Q: The target is a prophage regulatory protein from Alphaproteobacteria: MSSYLAFPDLKAKGIPFTRQHLHRLIRKGRFPPPLKLGEGTNRWIEDEIDQWLAERAMERSSRAPWGG

The starting binder is a nanobody, numbered sequentially: QVQLVESGGGLVQAGGSLRLSCAASGSISNVFAKGWYRQAPGKERELVAAIGFLGNIKYADSVKGRFTISRDNAKNTVYLQMNSLKPEDTAVYYCNFGTVTKIGGVLVPYDYWGKGTPVTVSS

In silico complex, binder last:
């Protein structure tokens, strides 16, 4: 079951981007887009944020980033 | 348990082409990246190409412009098109699906690996 995150929750997960930077990354396809719930309410699927974080960790390594 | 099965390796002359395929035997959740790694005798396994779940692609410098990674999510499959092959591309090629799950609030990674498909490029 996926949790939904608000913008402040991204900071709690170690993602310190401003809204402007986040919107730029989303436009470029470099960050998971939010679910837009209307009335300016954005939510992110936590599993997608976790996948994004794991991919960033892999990019720092030339080998498989995680053991199996 | 889900298995990754590679195909398409073999012997080819320098300048030739091969297309590797890798299919998952079942459904795998929370895949953040799929990729190809290779290992030549006496060397460490190295990344060849990877594609992230948002579609961003990374190649090793040694293969840029010659190799193309692609995927078919409906078939749980990742491909590697290898063109302009050189003898230094000789290696066993391994498919990888990188996954992440959450256990007790902690991100726990797990890699699925294929058994490998050998590629030999003769001069």
């Amino acid at each position: 079951m996926s949790s939904y995150l608000a913008f402040p929750d991204l900071k709690a997960k170690g993602i310190p981007f401003t809204r402007q930077h986040l919107h730029r990354l989303i436009r470029k396809g470099r960050f998971p887009p939010p679910l837009k719930l209307g009335e300016g309410t954005n939510r992110w699927i936590e599993d997608e944020i976790d996948q994004w974080l794991a991919e960033r960790a892999m990019e720092r390594s030339s080998r498989a980033p995680w053991g199996g | 348990q889900v298995q990754l099965v590679e195909s398409g390796g073999g012997l080819v002359q320098a300048g030739g082409s091969l297309r590797l395929s890798c299919a998952a035997s079942g459904s795998i959740s929370n895949v953040f990246a799929k990729g190809w790694y290779r290992q030549a005798p006496g060397k460490e396994r190295e990344l060849v190409a990877a594609i992230g779940f948002l579609g961003n692609i990374k190649y090793a410098d040694s293969v840029k412009g010659r190799f193309t990674i692609s995927r078919d999510n409906a078939k749980n499959t990742v491909y590697l098109q290898m063109n302009s092959l050189k003898p230094e591309d000789t290696a066993v090629y391994y498919c990888n699906f990188g996954t992440v799950t959450k256990i007790g609030g902690v991100l726990v990674p797990y890699d699925y690996w294929g058994k490998g498909t050998p590629v030999t490029v003769s001069s």

A: All structures and binding outcomes here are computed predictions, not measurements.

Q: In the binder's CDR2, Phe53 rests against target Pro32, Glu48, Gln51 and Trp52, and Leu54 against target Arg30, Phe31 and Pro32. Is binding impaired by p.Phe53Tyr/p.Leu54Val?

A: Yes, severely, in the prediction. No reliable pose emerges. The added hydroxyl or the shorter valine may fit this largely hydrophobic patch poorly, but their effects can't be separated.

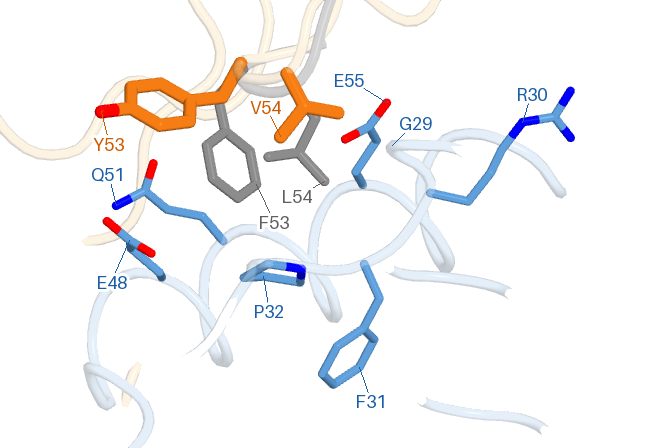
p.Phe53Tyr/p.Leu54Val laid onto the baseline pose near target Arg30, Phe31, Pro32 and Gln51, with old side chains gray, new ones orange and target residues blue. In every panel, a dashed line is a polar contact in that particular model; a bond that most other predictions lack is treated as absent in the text.

Q: Binder Asn56, also in CDR2, grazes target Gly29, Arg30 and Glu55. Is the p.Asn56Gln variant a stronger binder than the baseline?

A: No, it is predicted to be far weaker, with no dependable pose. Such light contacts don't explain why one extra methylene costs so much.

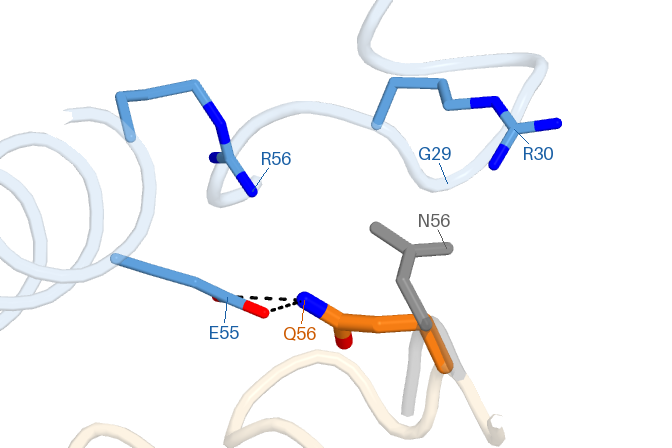
p.Asn56Gln beside target Gly29, Arg30, Glu55 and Arg56.

Q: Binder Gly52 just brushes target Glu55, while Phe53 lies on the patch around target Trp52. Tell me plainly whether p.Gly52Leu/p.Phe53Tyr helps or harms binding.

A: It harms predicted binding greatly, and the pose is uncertain. Leucine may crowd the loop, though Tyr53, shared with the first step, is also a suspect.

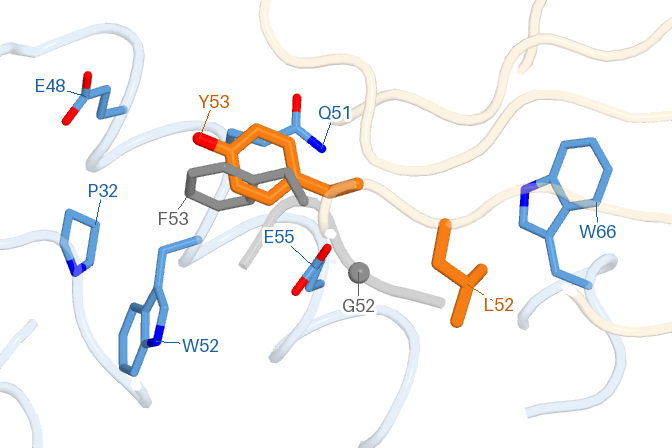
p.Gly52Leu/p.Phe53Tyr with target Pro32, Glu48, Gln51, Trp52 and Glu55.

Q: Binder Lys58 in CDR2 lightly touches target Glu59, and Leu107 in CDR3 leans on target Asp50. Could p.Lys58Glu/p.Leu107Met give a tighter hold?

A: No, the modelled hold is much looser, without a trustworthy pose. A new negative charge near target Glu59 could be repelled, although methionine may contribute.

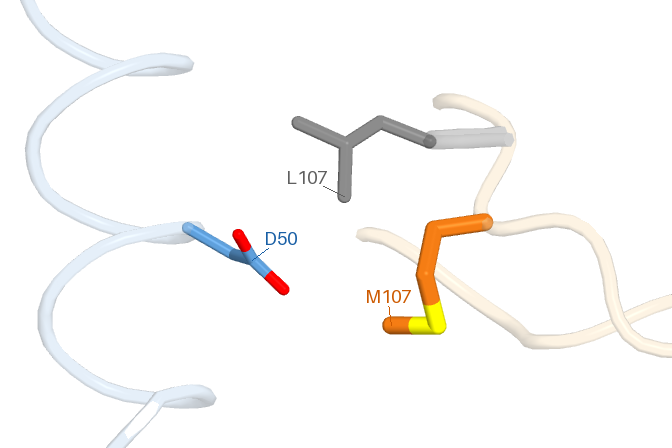
p.Leu107Met laid onto the baseline pose beside target Asp50.

Q: Binder Pro109 in CDR3 sits against target Trp66. What's the verdict on p.Pro109Phe?

A: Neutral, with predicted binding about unchanged. The ring meets target Ala54 instead, apparently trading one contact for another. Proline stays.

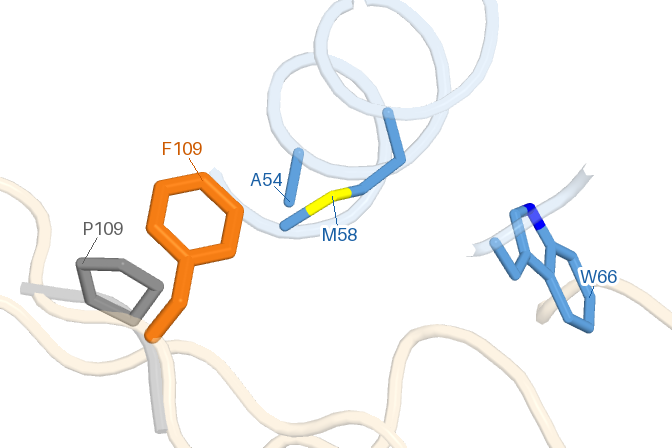
p.Pro109Phe with target Ala54, Met58 and Trp66.

Q: Binder Lys102 in CDR3 forms salt bridges with target Glu46 and Asp50, but lies near the like-charged target Lys13. Is binding impaired by p.Lys102Tyr?

A: Yes, the prediction is weaker, and no convincing pose is found. The salt bridges probably outweigh that repulsion, and neutral tyrosine can't replace them. The starting design remains the baseline.

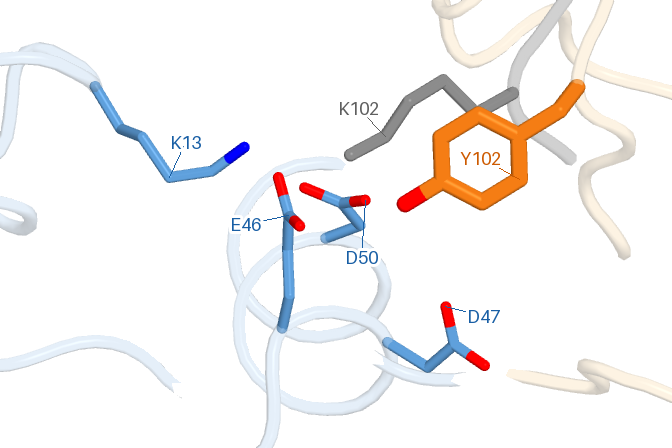
p.Lys102Tyr laid onto the baseline pose near target Lys13, Glu46, Asp47 and Asp50.

Q: Binder Asn56 skims target Gly29, Arg30 and Glu55, and Gly98 in CDR3 has no consistent contact. Is p.Asn56Phe/p.Gly98Lys a stronger binder than the baseline?

A: Yes, it is predicted to be stronger, and both mutations carry forward. Phe56 only grazes target Arg30, Lys98 lies against target Met58, and binder Asn30 in CDR1 gains a hydrogen bond to target Gln51. Lysine's long hydrocarbon stem may suit methionine, but neither mutation can be credited alone.

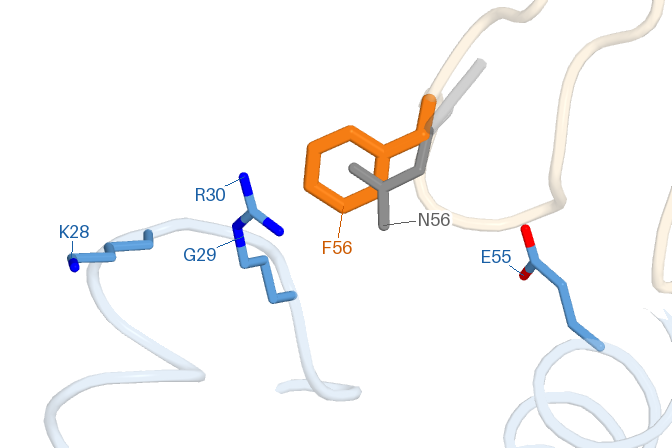
p.Asn56Phe near target Lys28, Gly29, Arg30 and Glu55.

Q: Binder Ala33 in CDR1 currently touches target Trp66. Does p.Ala33Val help or harm?

A: It helps predicted binding and joins the baseline. Valine keeps that contact and also reaches target Glu55 and Met58, so its two extra carbons probably fill spare room against the helix.

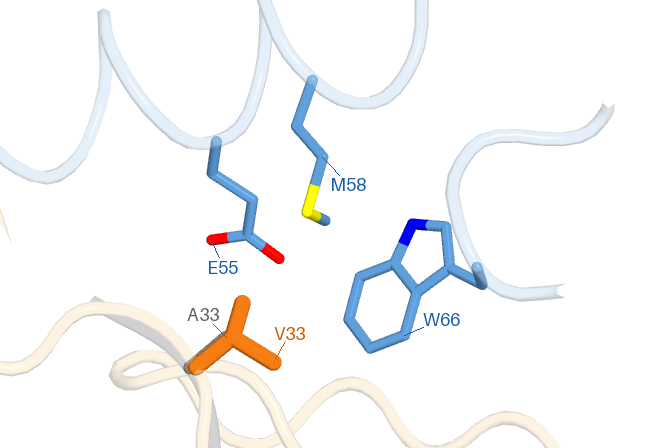
p.Ala33Val with target Glu55, Met58 and Trp66.

Q: Binder Leu54 contacts target Arg30, Phe31 and Pro32, and Val100 in CDR3 contacts target Gln51 and Ala54. Could p.Leu54Tyr/p.Val100Phe tighten the hold?

A: Yes, the computed hold is tighter, and this becomes the baseline. Tyr54 keeps leucine's partners and adds target Trp52 and Glu55, while Phe100 extends to target Asp50. The pose shifts, and binder residues 53 to 56 all make backbone hydrogen bonds to target Glu55, though binder Asn30 and Phe32 lose some packing. The larger rings may together seat the loops better.

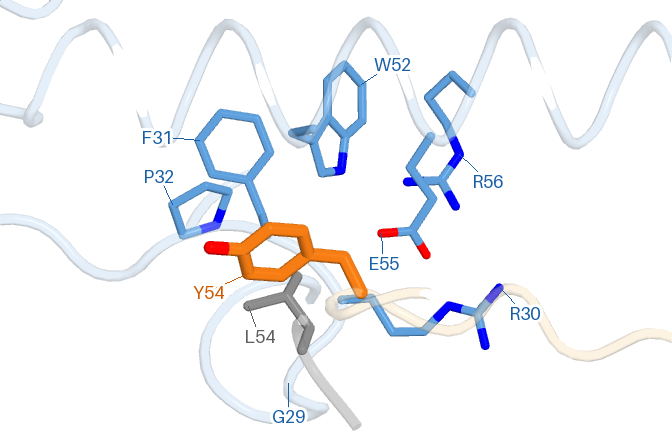
p.Leu54Tyr among target Arg30, Phe31, Pro32, Trp52 and Glu55.

Q: Binder Phe53 now offers only a backbone hydrogen bond to target Glu55. What's the verdict on p.Phe53Asn?

A: Favourable: predicted binding improves, so Asn53 is kept. The backbone bond persists, and binder Asn30 regains its hydrogen bond to target Gln51. The ring seems dispensable in the shifted pose, and a smaller polar residue may let its neighbours settle.

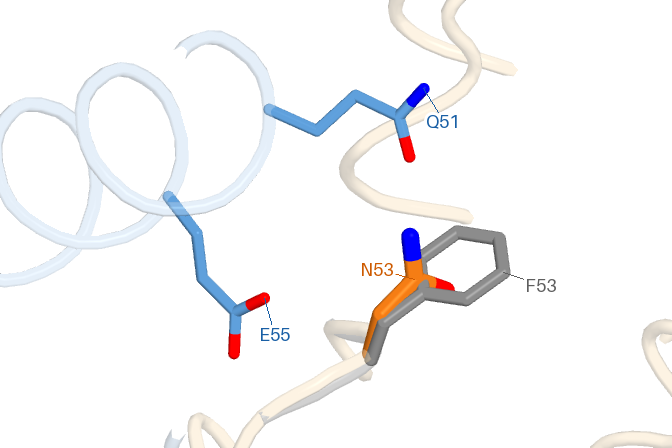
p.Phe53Asn beside target Gln51 and Glu55.

Q: Binder Tyr54 nestles among target Arg30, Phe31, Pro32, Trp52 and Glu55, with backbone bonds to target Glu55 and Arg56. Binder Phe100 covers target Asp50, Gln51 and Ala54. Is binding impaired by p.Tyr54Ala/p.Phe100Asn?

A: Yes, heavily, according to the model. The binder's Ala54 keeps the backbone bonds but packs only against target Arg30, and Asn100 scarcely reaches the target's Ala54. Binder Lys102, which in the baseline pairs with target Asp47, loses that bridge. Stripping both rings probably uncovers too much surface.

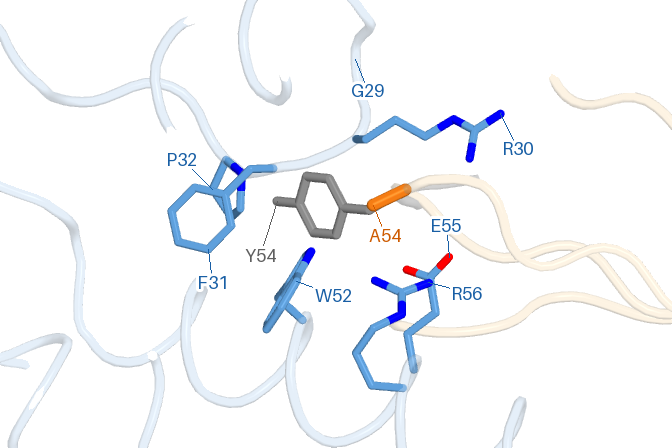
p.Tyr54Ala with target Arg30, Phe31, Pro32, Trp52, Glu55 and Arg56.

Q: Binder Tyr54 spans the target's Arg30 to Pro32 loop, Trp52 and Glu55. Is p.Tyr54Leu, restoring the original residue, a stronger binder than the baseline?

A: No, it is expected to be far weaker. Leucine retains the loop contacts but loses packing on target Trp52 and Glu55 and the backbone bond to target Arg56. Binder Gly55 also loses its bond to target Glu55. This single change suggests that tyrosine's reach matters, beyond mere hydrophobicity.

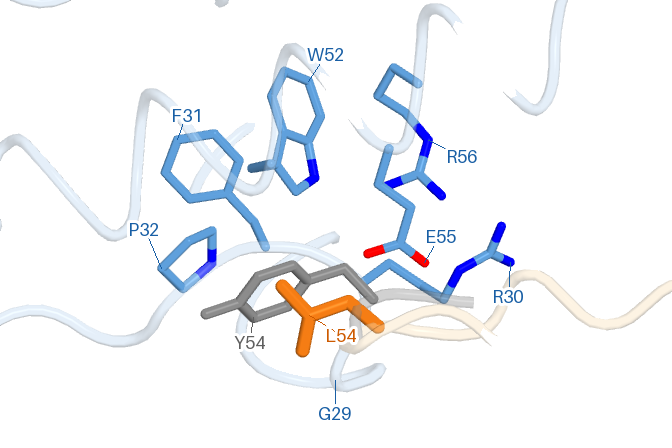
p.Tyr54Leu with target Arg30, Phe31, Pro32, Trp52, Glu55 and Arg56.

Q: Binder Phe56 now lies along target Glu55, Met58, Glu59 and Ser62, its backbone bonded to Glu55. Tell me plainly whether p.Phe56Arg helps or harms.

A: It does great harm to predicted binding. Arginine forms a salt bridge with target Glu59 and touches target Trp66, but gives up Met58 and Ser62 and approaches the target's positive Arg56. Its own backbone bond goes, as do hydrogen bonds from binder Tyr54, Gly55 and Lys58. One salt bridge apparently can't repay those losses.

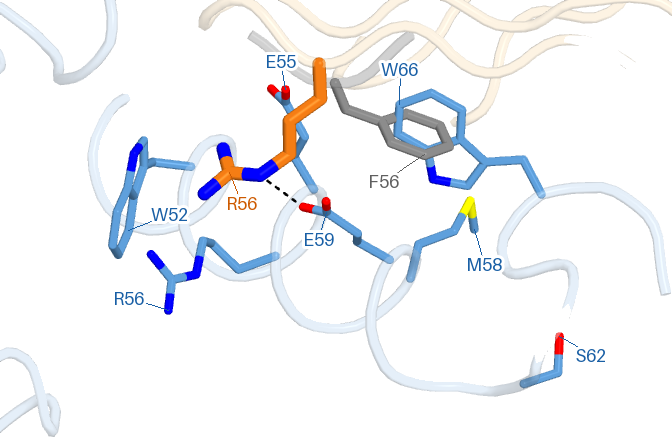
p.Phe56Arg near target Glu55, Arg56, Met58, Glu59, Ser62 and Trp66.

Q: Binder Asn53 bonds to target Glu55 through its backbone, and Leu107 rests on target Asp50. Could p.Asn53Arg/p.Leu107Ser give a tighter hold?

A: No, a much looser one is predicted. Arg53 keeps the backbone bond and adds a salt bridge to target Glu48 and a hydrogen bond to target Gln51, while Ser107 hardly meets Asp50. Binder Asn30 loses its bond to Gln51, and binder Tyr54 and Phe56 each lose a contact. Arginine may disturb its neighbours, but serine's share is unknown.

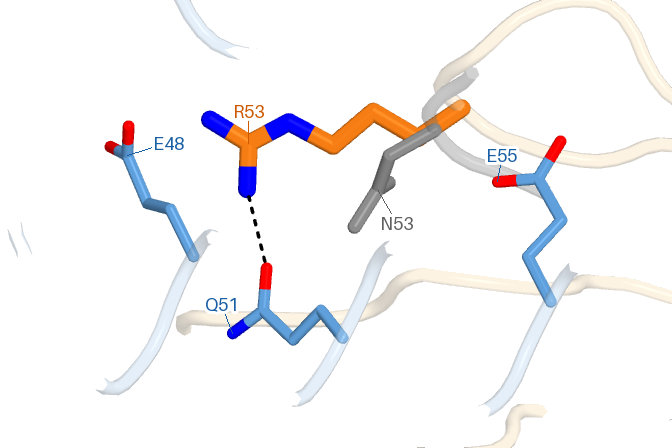
p.Asn53Arg with target Glu48, Gln51 and Glu55.

Q: What's the verdict on p.Leu107Arg, replacing the binder leucine that lies against target Asp50?

A: Neutral, as computed binding stays about level, and leucine is retained. Arginine only brushes target Asp50, Leu53 and Ala54, forming no salt bridge, while binder Lys102 loses its bridge to target Asp47. Close packing at 107 seems not to be essential.

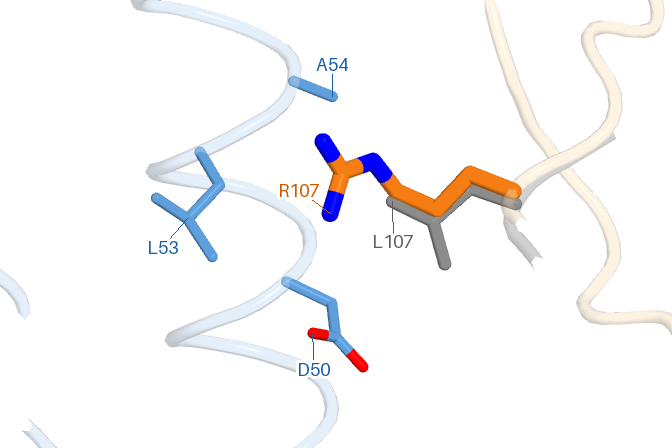
p.Leu107Arg near target Asp50, Leu53 and Ala54.

Q: Binder Phe100 sits over target Asp50, Gln51 and Ala54. Is binding impaired by p.Phe100Trp?

A: Yes, it is impaired in the prediction. Tryptophan contacts target Asp47 and Asp50 but leaves Gln51 and Ala54, and binder Lys102 loses its bridge to Asp47. The larger ring probably doesn't fit phenylalanine's spot.

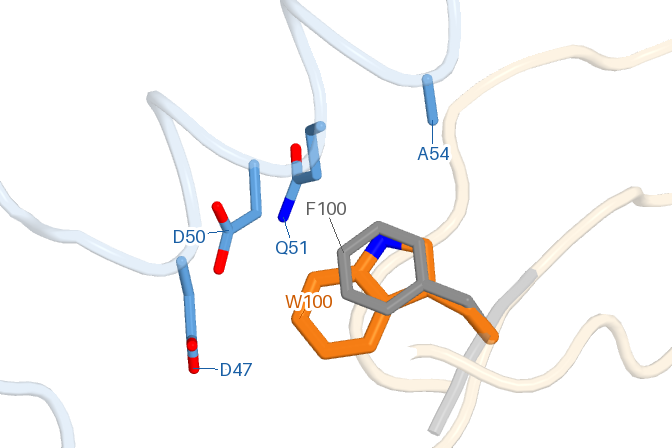
p.Phe100Trp with target Asp47, Asp50, Gln51 and Ala54.

Q: Binder Tyr54 reaches from the target's Arg30 loop to Trp52, and Phe56 covers the helix from target Glu55 to Ser62. Is p.Tyr54Ala/p.Phe56Leu a stronger binder than the baseline?

A: No, it is modelled as far weaker, with no credible pose. Losing both CDR2 rings likely removes the loop's main packing, though leucine's own effect isn't isolated.

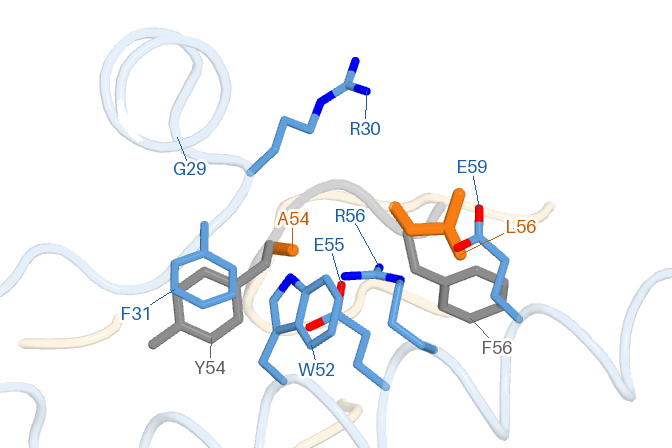
p.Tyr54Ala/p.Phe56Leu laid onto the baseline pose near target Arg30, Phe31, Trp52, Glu55 and Glu59.

Q: Binder Asn30 hydrogen-bonds to target Gln51, and Phe56 lies on target Glu55, Met58, Glu59 and Ser62. Does p.Asn30Arg/p.Phe56Asn help or harm?

A: It harms predicted binding badly. Arg30 of the binder forms a salt bridge with target Asp47, while binder Lys102 loses its own. Asn56 hydrogen-bonds to target Glu55 but touches none of the ring's other partners, and binder Tyr54 and Gly55 each lose a backbone bond. Competition for Asp47 and lost packing could both contribute.

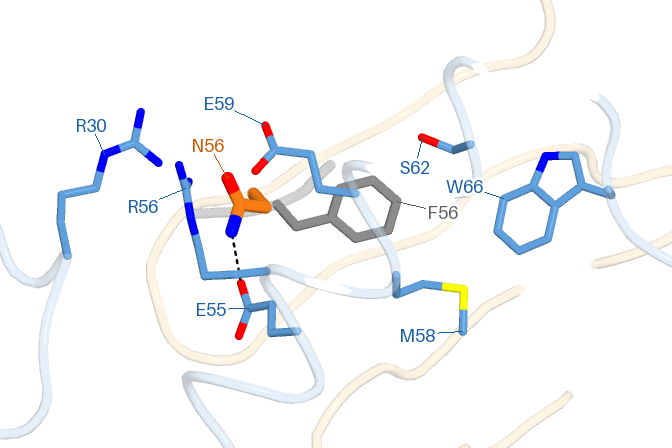
p.Phe56Asn with target Glu55, Arg56, Met58, Glu59 and Ser62.

Q: Which design is best overall?

A: The one carrying p.Ala33Val/p.Phe53Asn/p.Leu54Tyr/p.Asn56Phe/p.Gly98Lys/p.Val100Phe, predicted to bind far better than the start, with a confidently modelled interface: QVQLVESGGGLVQAGGSLRLSCAASGSISNVFVKGWYRQAPGKERELVAAIGNYGFIKYADSVKGRFTISRDNAKNTVYLQMNSLKPEDTAVYYCNFKTFTKIGGVLVPYDYWGKGTPVTVSS

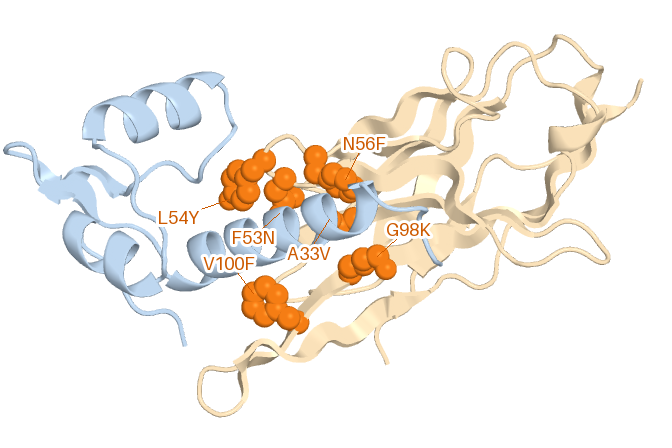
The final complex, with the target pale blue, the binder pale orange and side chains that differ from the start as orange spheres.

Q: What does this target want from a binder?

A: The predictions favour aromatic rings along its Asp50 to Ser62 stretch and the adjoining loop. Binder Tyr54 links that loop to target Trp52, Phe56 covers target Met58 through Ser62, and Phe100 lies on target Asp50, Gln51 and Ala54. Between the rings, the binder's backbone from 53 to 56 hydrogen-bonds to target Glu55, with small, polar Asn53 preferred to phenylalanine in this pose.

Around that core, they favour modest hydrophobic bulk at binder position 33 and a positive charge at 102, facing target Asp47 and Asp50. Binder Lys98 rests on target Met58, and Asn30 bonds to target Gln51, though neither is tested alone. Binder positions 107 and 109 each tolerate a very different residue.

They argue against shrinking the ring at 54, replacing the one at 56 with arginine, enlarging 100 to tryptophan or swapping Lys102 for tyrosine. Although this face of the target is acidic, no added arginine improves predicted binding, even when it forms a salt bridge.